Target, a DUF2147 domain-containing protein from Hyphomicrobiales: MLATVLIVALSAAGAVAQKPQEVDALGCWQTEMRTVPRQGSFYAGYCFLKGGLIAGGELHGVSGSSIEDRWRRLDRTRVMVGGKICSLRRSGDGAKLQISGCPKYAREWFKADPVKVLPPSP

Starting nanobody (VHH): QVQLVESGGGLVQPGGSLRLSCAASGSFVSTYDMGWYRQAPGEQRESVASMRVDGSTYYADSVKGRFTISRDNAKNTVALQMNSLKPEDTAVYYCHAELVVFIFSIEYWGQGTQVTVSS

Co-folded model of the target and the binder:
Amino acid sequence: MLATVLIVALSAAGAVAQKPQEVDALGCWQTEMRTVPRQGSFYAGYCFLKGGLIAGGELHGVSGSSIEDRWRRLDRTRVMVGGKICSLRRSGDGAKLQISGCPKYAREWFKADPVKVLPPSP
Amino acid sequence: QVQLVESGGGLVQPGGSLRLSCAASGSFVSTYDMGWYRQAPGEQRESVASMRVDGSTYYADSVKGRFTISRDNAKNTVALQMNSLKPEDTAVYYCHAELVVFIFSIEYWGQGTQVTVSS
């Protein structure tokens, strides 16, 4: 007499899928500043501004750059930056922004307070 | 990118008035410290008037009481009202926008508009 093992698959009750929450890109985002002896500082900071401007810069050791570009929202989790599609996801307690899909900005970012009141013009 | 276009320059007699306007495109004037600079032939460019994002203003001593900077966010423009003009105000006037982001400074300049104060 052959014993047949019946495998019963149990499935949980279905859950209603929720739409992803909009990931707000507005404001300023930065990396941790890292200073390496004899190599200089490594840092990046960018602000997504109303009106479709992204502005900021990067330090790469003993050199640095500043840039501005255009951005716009595509949907709840994606933006276009300089013609590239960037996917956005918040992590931690909302203090972090993960950007993916667009090489220049693809990394983890930390929320920065809007820190600089612009200096007086000369 | 952000573009700044000046208008309203021209020839005027001493004691006259002109109103310069700077139209911005590509971003909002409320994002930047906005200013007017001028440069006369053979001189260095000098700051004339500015307005910070918070609305506070600065004027060069040579124009204080005669010039007024203003910002119109609805029209996305910055203006310089110039009254009691003198021959020494003759220069090319430039619109300027500055945004400081963290440790980085980003500046934009217009192409300039000529103001000539002459009899």

The site was mostly a run of target strands, with small residues such as Gly45, Ala55, Gly56 and Gly57 lying among the larger Tyr43 and Leu59. The nanobody covered it with a hydrophobic stretch of CDR3, from Val100 to Phe104, while CDR1 reached the target's Lys50, Gly51 and Arg70. Numbering runs sequentially along each chain, with no antibody scheme.

Nothing was measured experimentally; all structures and binding effects are computational predictions. Each variant was built on the best design up to that point, called the baseline.

## Variant 1: F102Y/F104M

Relative to the starting design, F102Y/F104M was predicted to bind far worse. In CDR3, Phe102 had rested against the target's Cys28, Gln30, Tyr43, Gly45, Tyr46 and Ala112, and Phe104 against Tyr43, Gly56 through Leu59, and Ser66. The variant had no reliable docked position. An added hydroxyl may have crowded one site, or flexible methionine may have replaced a flat ring poorly at the other.

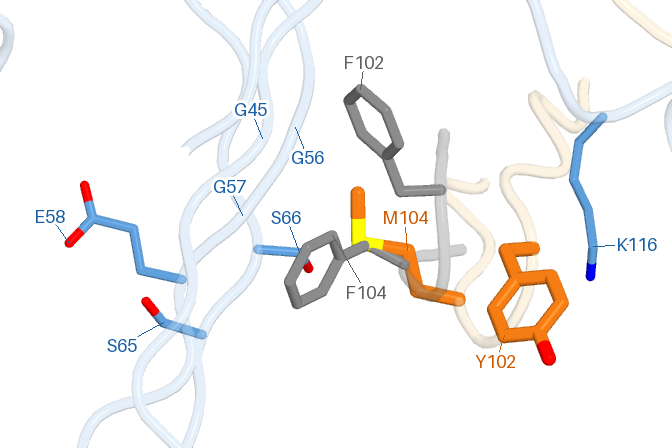
F102Y/F104M overlaid on the earlier design's pose near target Gly45, Gly56 and Gly57, with old side chains gray, new ones orange and target residues blue. Each close-up shows one of several predicted models, with close polar atoms joined by dashes; the description keeps to bonds found in a majority of the models.

## Variant 2: T31Y/Y108L

The T31Y/Y108L variant was expected to associate far more readily than the baseline. In CDR1, Thr31 had only grazed the target's Leu49, whereas Tyr31 lay against Leu49 and Leu53 and hydrogen-bonded to the Lys50 backbone. Tyrosine suits such a spot, offering a ring for the leucines and a polar tip.

In CDR3, Leu108 kept little of Tyr108's contact with target Glu68. The binder's Val2 now met Glu68, and Phe28 gained target Gly52 and Leu53. Both substitutions were carried forward.

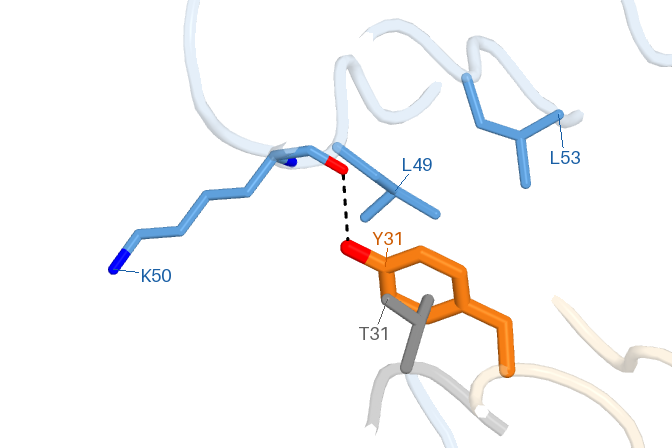
T31Y beside target Leu49, Lys50 and Leu53.

## Variant 3: F102R

With F102R, the binder underperformed the baseline by a wide predicted margin. Phe102 had by now added target Cys47 and Val117 to its neighbors, with a backbone-to-backbone hydrogen bond to Val117. With arginine, no convincing complex emerged. Burying a charge in this largely nonpolar pocket was probably too costly.

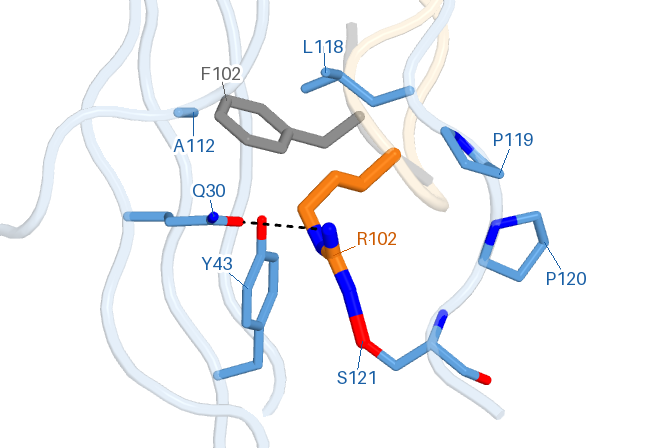
F102R with target Gln30, Tyr43 and Ala112.

## Variant 4: V101W/L108H

What V101W/L108H did to predicted binding was reduce it sharply. Val101 in CDR3 had fitted against the target's Cys47, Ala55, Gly56 and Leu118, while Leu108 only brushed Glu68. The variant could not be placed with confidence. Tryptophan may have been too large for a valine's space, though the histidine's effect could not be separated out.

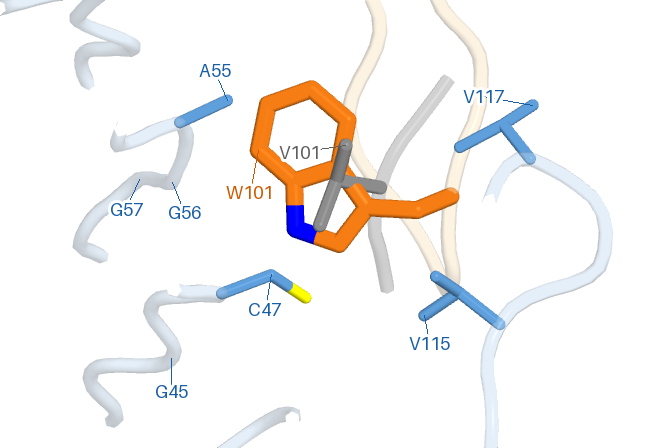
V101W among target Cys47, Ala55, Gly56 and Val117.

## Variant 5: F28A/V53T

Compared with the baseline, F28A/V53T was predicted to bind about the same. Phe28 in CDR1 had touched the target's Gly51, Gly52, Leu53 and Arg70; alanine held no consistent contact, although neighboring Ser27 reached Leu53. In CDR2, Val53 had rested on target Ser121, whereas Thr53 met Pro119 and hydrogen-bonded to the Pro120 backbone. The gains may have offset the lost ring. Neither substitution was kept.

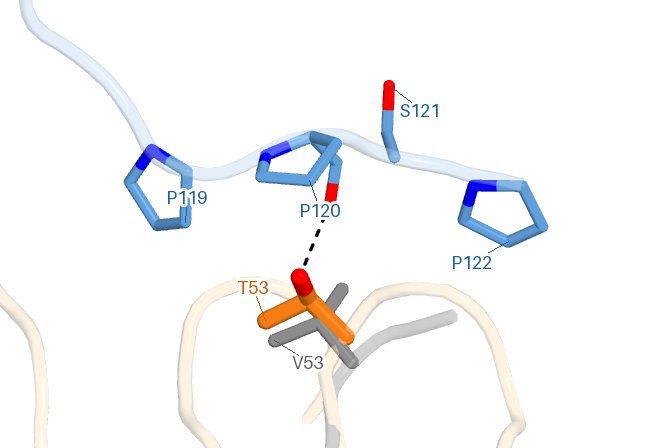
V53T alongside target Pro119, Pro120, Ser121 and Pro122.

## Variant 6: L108Y

The L108Y variant was modelled as associating more readily than the baseline. Leucine had scarcely reached target Glu68, but the restored tyrosine hydrogen-bonded to it, a natural pairing of hydroxyl and carboxylate. The binder's Tyr32 also bonded to Glu68, Ser27 bonded to target Arg70, and Asp54 met target Pro120. The Val2 contact with Glu68 and the Phe28 contact with Gly51 disappeared.

This became the baseline. Because it undid Y108L, it also showed that the earlier predicted gain belonged to T31Y.

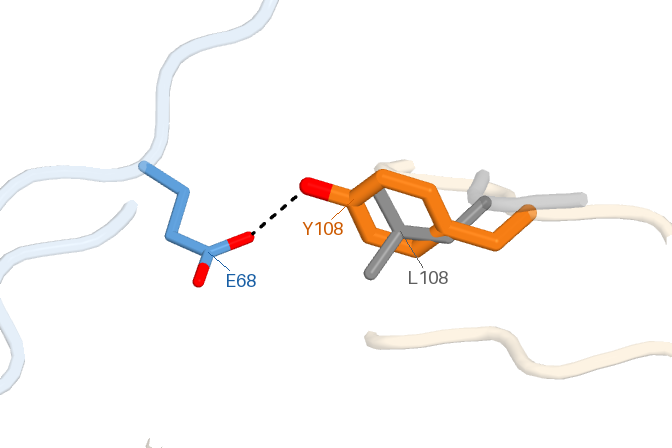
L108Y next to target Glu68.

## Variant 7: S105L

Carrying S105L, the binder fell short of the baseline in predicted binding. This CDR3 position hydrogen-bonded to target Ser66 through its backbone both before and after, so the larger hydrophobic side chain gained nothing. The bond from Ser27 to target Arg70 was lost, but the local contacts offered no clear explanation.

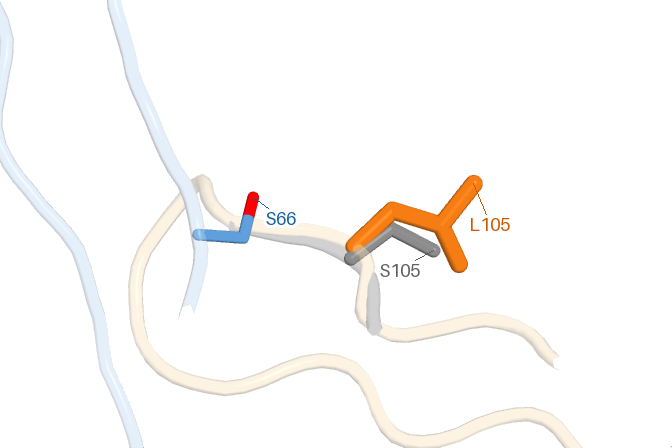
S105L next to target Ser66.

## Variant 8: S27T/I103L

The predicted effect of S27T/I103L was to weaken binding greatly. In CDR3, Leu103 touched target Tyr43 and Leu59, just as isoleucine had. In CDR1, Thr27 gave up serine's hydrogen bond to target Arg70 and only skimmed Leu53 and Glu68, while Phe28 lost Gly52, Leu53 and Arg70. Threonine's extra methyl may have displaced the loop, but neither substitution was tested alone.

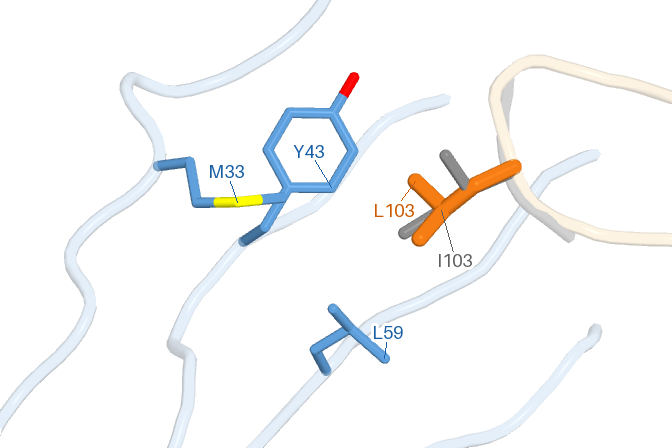
I103L with target Met33, Tyr43 and Leu59.

## Variant 9: F28M

Relative to the baseline, F28M was expected to bind worse. Phenylalanine had lain against the target's Gly52, Leu53 and Arg70, whereas methionine found no stable contact, and Ser27 lost its bond to Arg70. Hydrophobicity alone was apparently not enough; a rigid ring may settle on this patch more easily than a flexible chain.

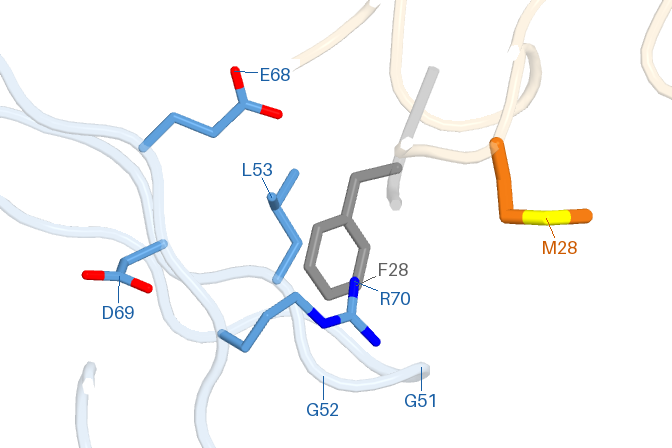
F28M near target Gly52, Leu53 and Arg70.

## Variant 10: Y108E

The Y108E variant was predicted to associate less readily than the baseline. Tyrosine's hydrogen bond to target Glu68 vanished, glutamate made no lasting contact, and the binder's Ile106 came away from target Ala55. Two carboxylates tend to repel, but leucine had also done worse than tyrosine here, so losing the hydrogen bond donor was the likely common cause.

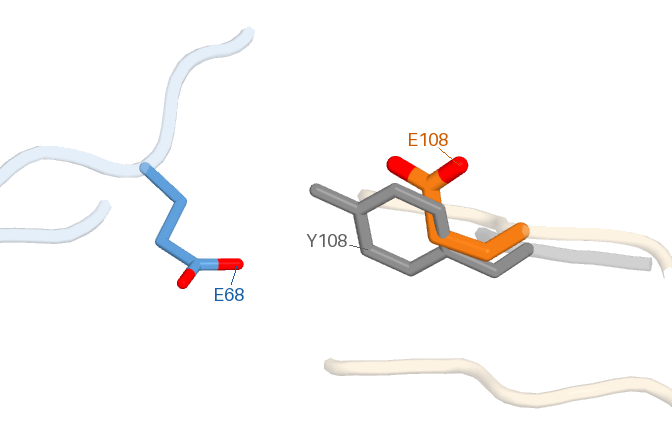
Y108E near target Glu68.

## Variant 11: F102V

With F102V, the binder trailed far behind the baseline in the predictions. Of phenylalanine's many target neighbors, valine retained only Tyr43 and Gly45, and the backbone bond to Val117 was gone. In CDR1, Tyr31 gained a bond to the target's Gly51 backbone, but Ser27 lost Arg70 and Phe28 lost Gly52 and Leu53. Valine was nonpolar but probably too small to fill the pocket.

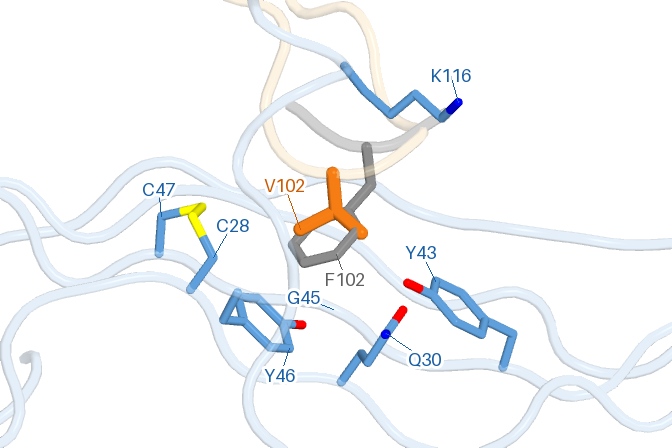
F102V with target Cys28, Gln30, Tyr43, Gly45 and Tyr46.

## Variant 12: Y31F

What Y31F did to computed binding was reduce it. The ring still touched the target's Leu49 and Leu53 and added Gly51 and Pro120, but without the hydroxyl, the hydrogen bond to the Lys50 backbone was lost. Ser27 also let go of target Arg70, and Phe28 of Gly52 and Leu53. The hydroxyl seemed to matter more than the extra packing, perhaps by holding CDR1 in place.

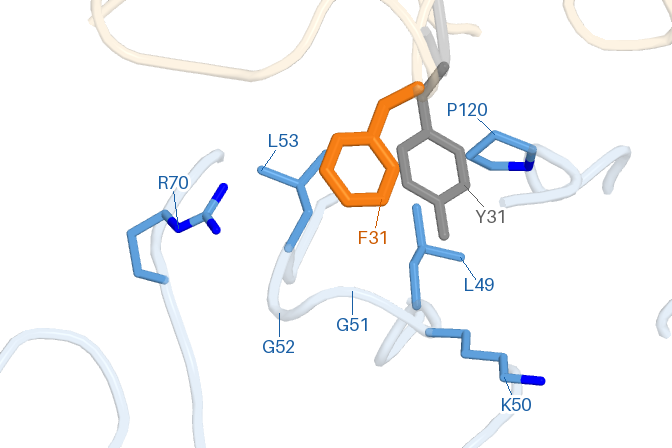
Y31F among target Leu49, Lys50, Gly51, Leu53 and Pro120.

## Variant 13: D54W

Against the baseline, D54W was predicted to bind less well. Asp54 in CDR2 had touched target Pro120 and Ser121; tryptophan kept only Pro120. Aromatic rings often stack well on proline, but this one added no new partner. Ser27 again lost target Arg70, and Phe28 lost Gly52 and Leu53. Those CDR1 losses recurred with unrelated substitutions, so they may reflect an easily disturbed loop.

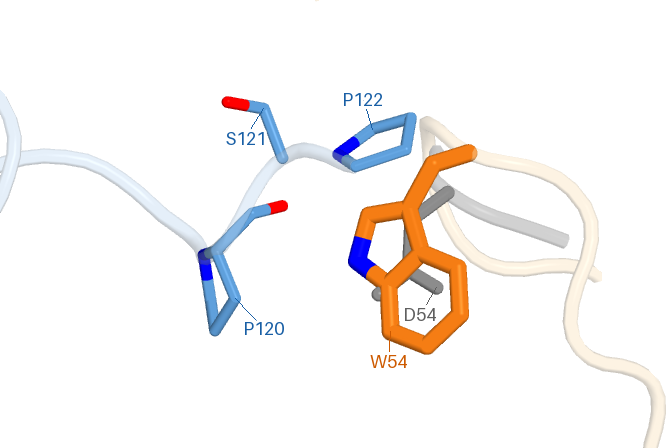
D54W beside target Pro120, Ser121 and Pro122.

## Variant 14: F28Y

The F28Y variant was expected to associate far less readily than the baseline. Tyrosine maintained none of phenylalanine's contacts with target Gly52, Leu53 and Arg70. Farther off, the binder's Asp54, Val101 and Ile106 lost target Pro120, Leu118 and Ala55, respectively. The added hydroxyl may not have fitted, shifting the whole binder, which could explain why this cost more than methionine did.

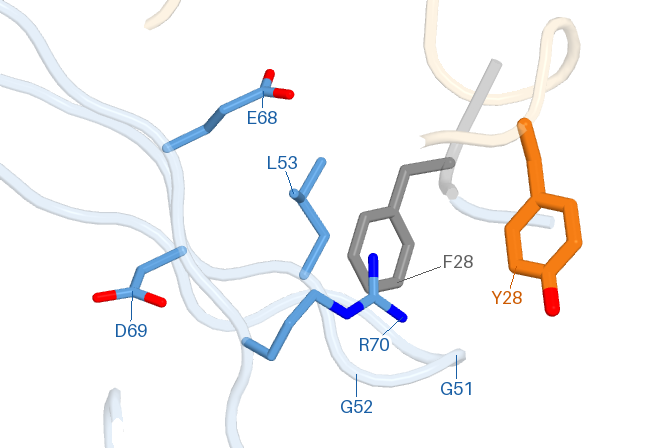
F28Y near target Gly52, Leu53 and Arg70.

## Variant 15: F28V/F104H

Bearing F28V/F104H, the binder was predicted to perform far below the baseline. Phe28 had covered the target's Gly52, Leu53 and Arg70, and Phe104 its Tyr43 and Gly56 through Leu59. No dependable binding geometry remained. Glycines leave a flat surface that suits a phenyl ring, and smaller, more polar histidine may have covered it poorly, but the valine could also have contributed.

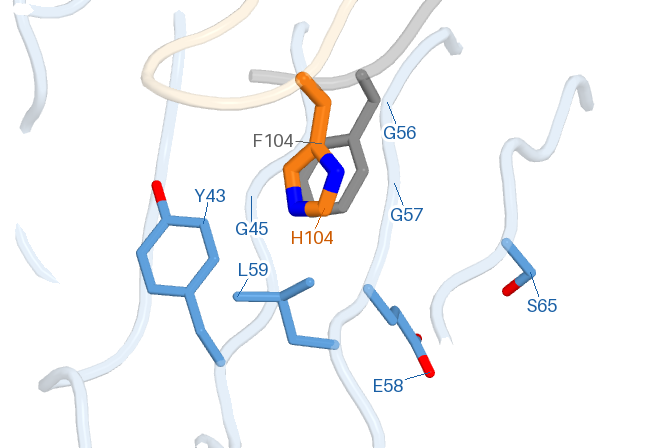
F104H with target Tyr43, Gly56, Gly57, Glu58 and Leu59.

## Variant 16: V53I

The effect of V53I on predicted binding was to lower it. Val53 in CDR2 had made only glancing contact with target Pro120 and Pro122, while isoleucine rested against Pro119, Pro120 and Ser121. The contacts did not explain the result, since the larger side chain touched more of the target's tail and still fared worse.

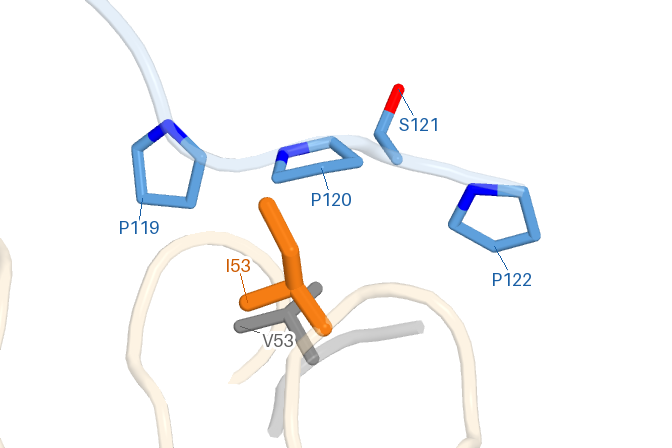
V53I alongside target Pro119, Pro120, Ser121 and Pro122.

## The final design and what this target wants

The best design was variant 6: QVQLVESGGGLVQPGGSLRLSCAASGSFVSYYDMGWYRQAPGEQRESVASMRVDGSTYYADSVKGRFTISRDNAKNTVALQMNSLKPEDTAVYYCHAELVVFIFSIEYWGQGTQVTVSS

It differed from the start only by T31Y and was predicted to bind far better, with a confidently modelled interface.

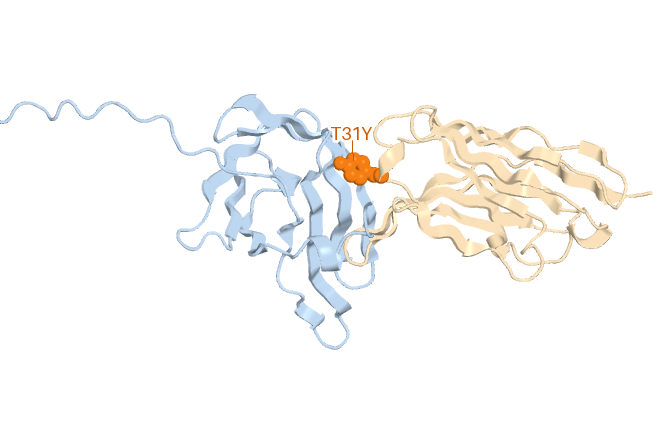
The final complex, with the target pale blue, the binder pale orange and the side chain that differs from the start as orange spheres.

The predictions favored a hydrophobic CDR3 core. The binder's Phe102 filled the pocket around target Tyr43, Gly45 and Val117, where neither a charged nor a smaller residue served. Val101, Ile103 and Phe104 covered the neighboring strands, although these were changed only in pairs with other positions, so their individual needs were less certain.

Around that core, the predictions favored tyrosine at binder position 31, with its ring on target Leu49 and Leu53 and its hydroxyl at the Lys50 backbone, and tyrosine at 108 as a donor to target Glu68. Position 28 did best with phenylalanine among single substitutions, though alanine was tolerated alongside V53T. Serine at 27 could bond to target Arg70.

The changes to avoid, on these predictions, were removing either tyrosine's hydroxyl, adding one to Phe28, placing an acid opposite Glu68, and adding hydrophobic bulk at binder positions 53, 54 or 105.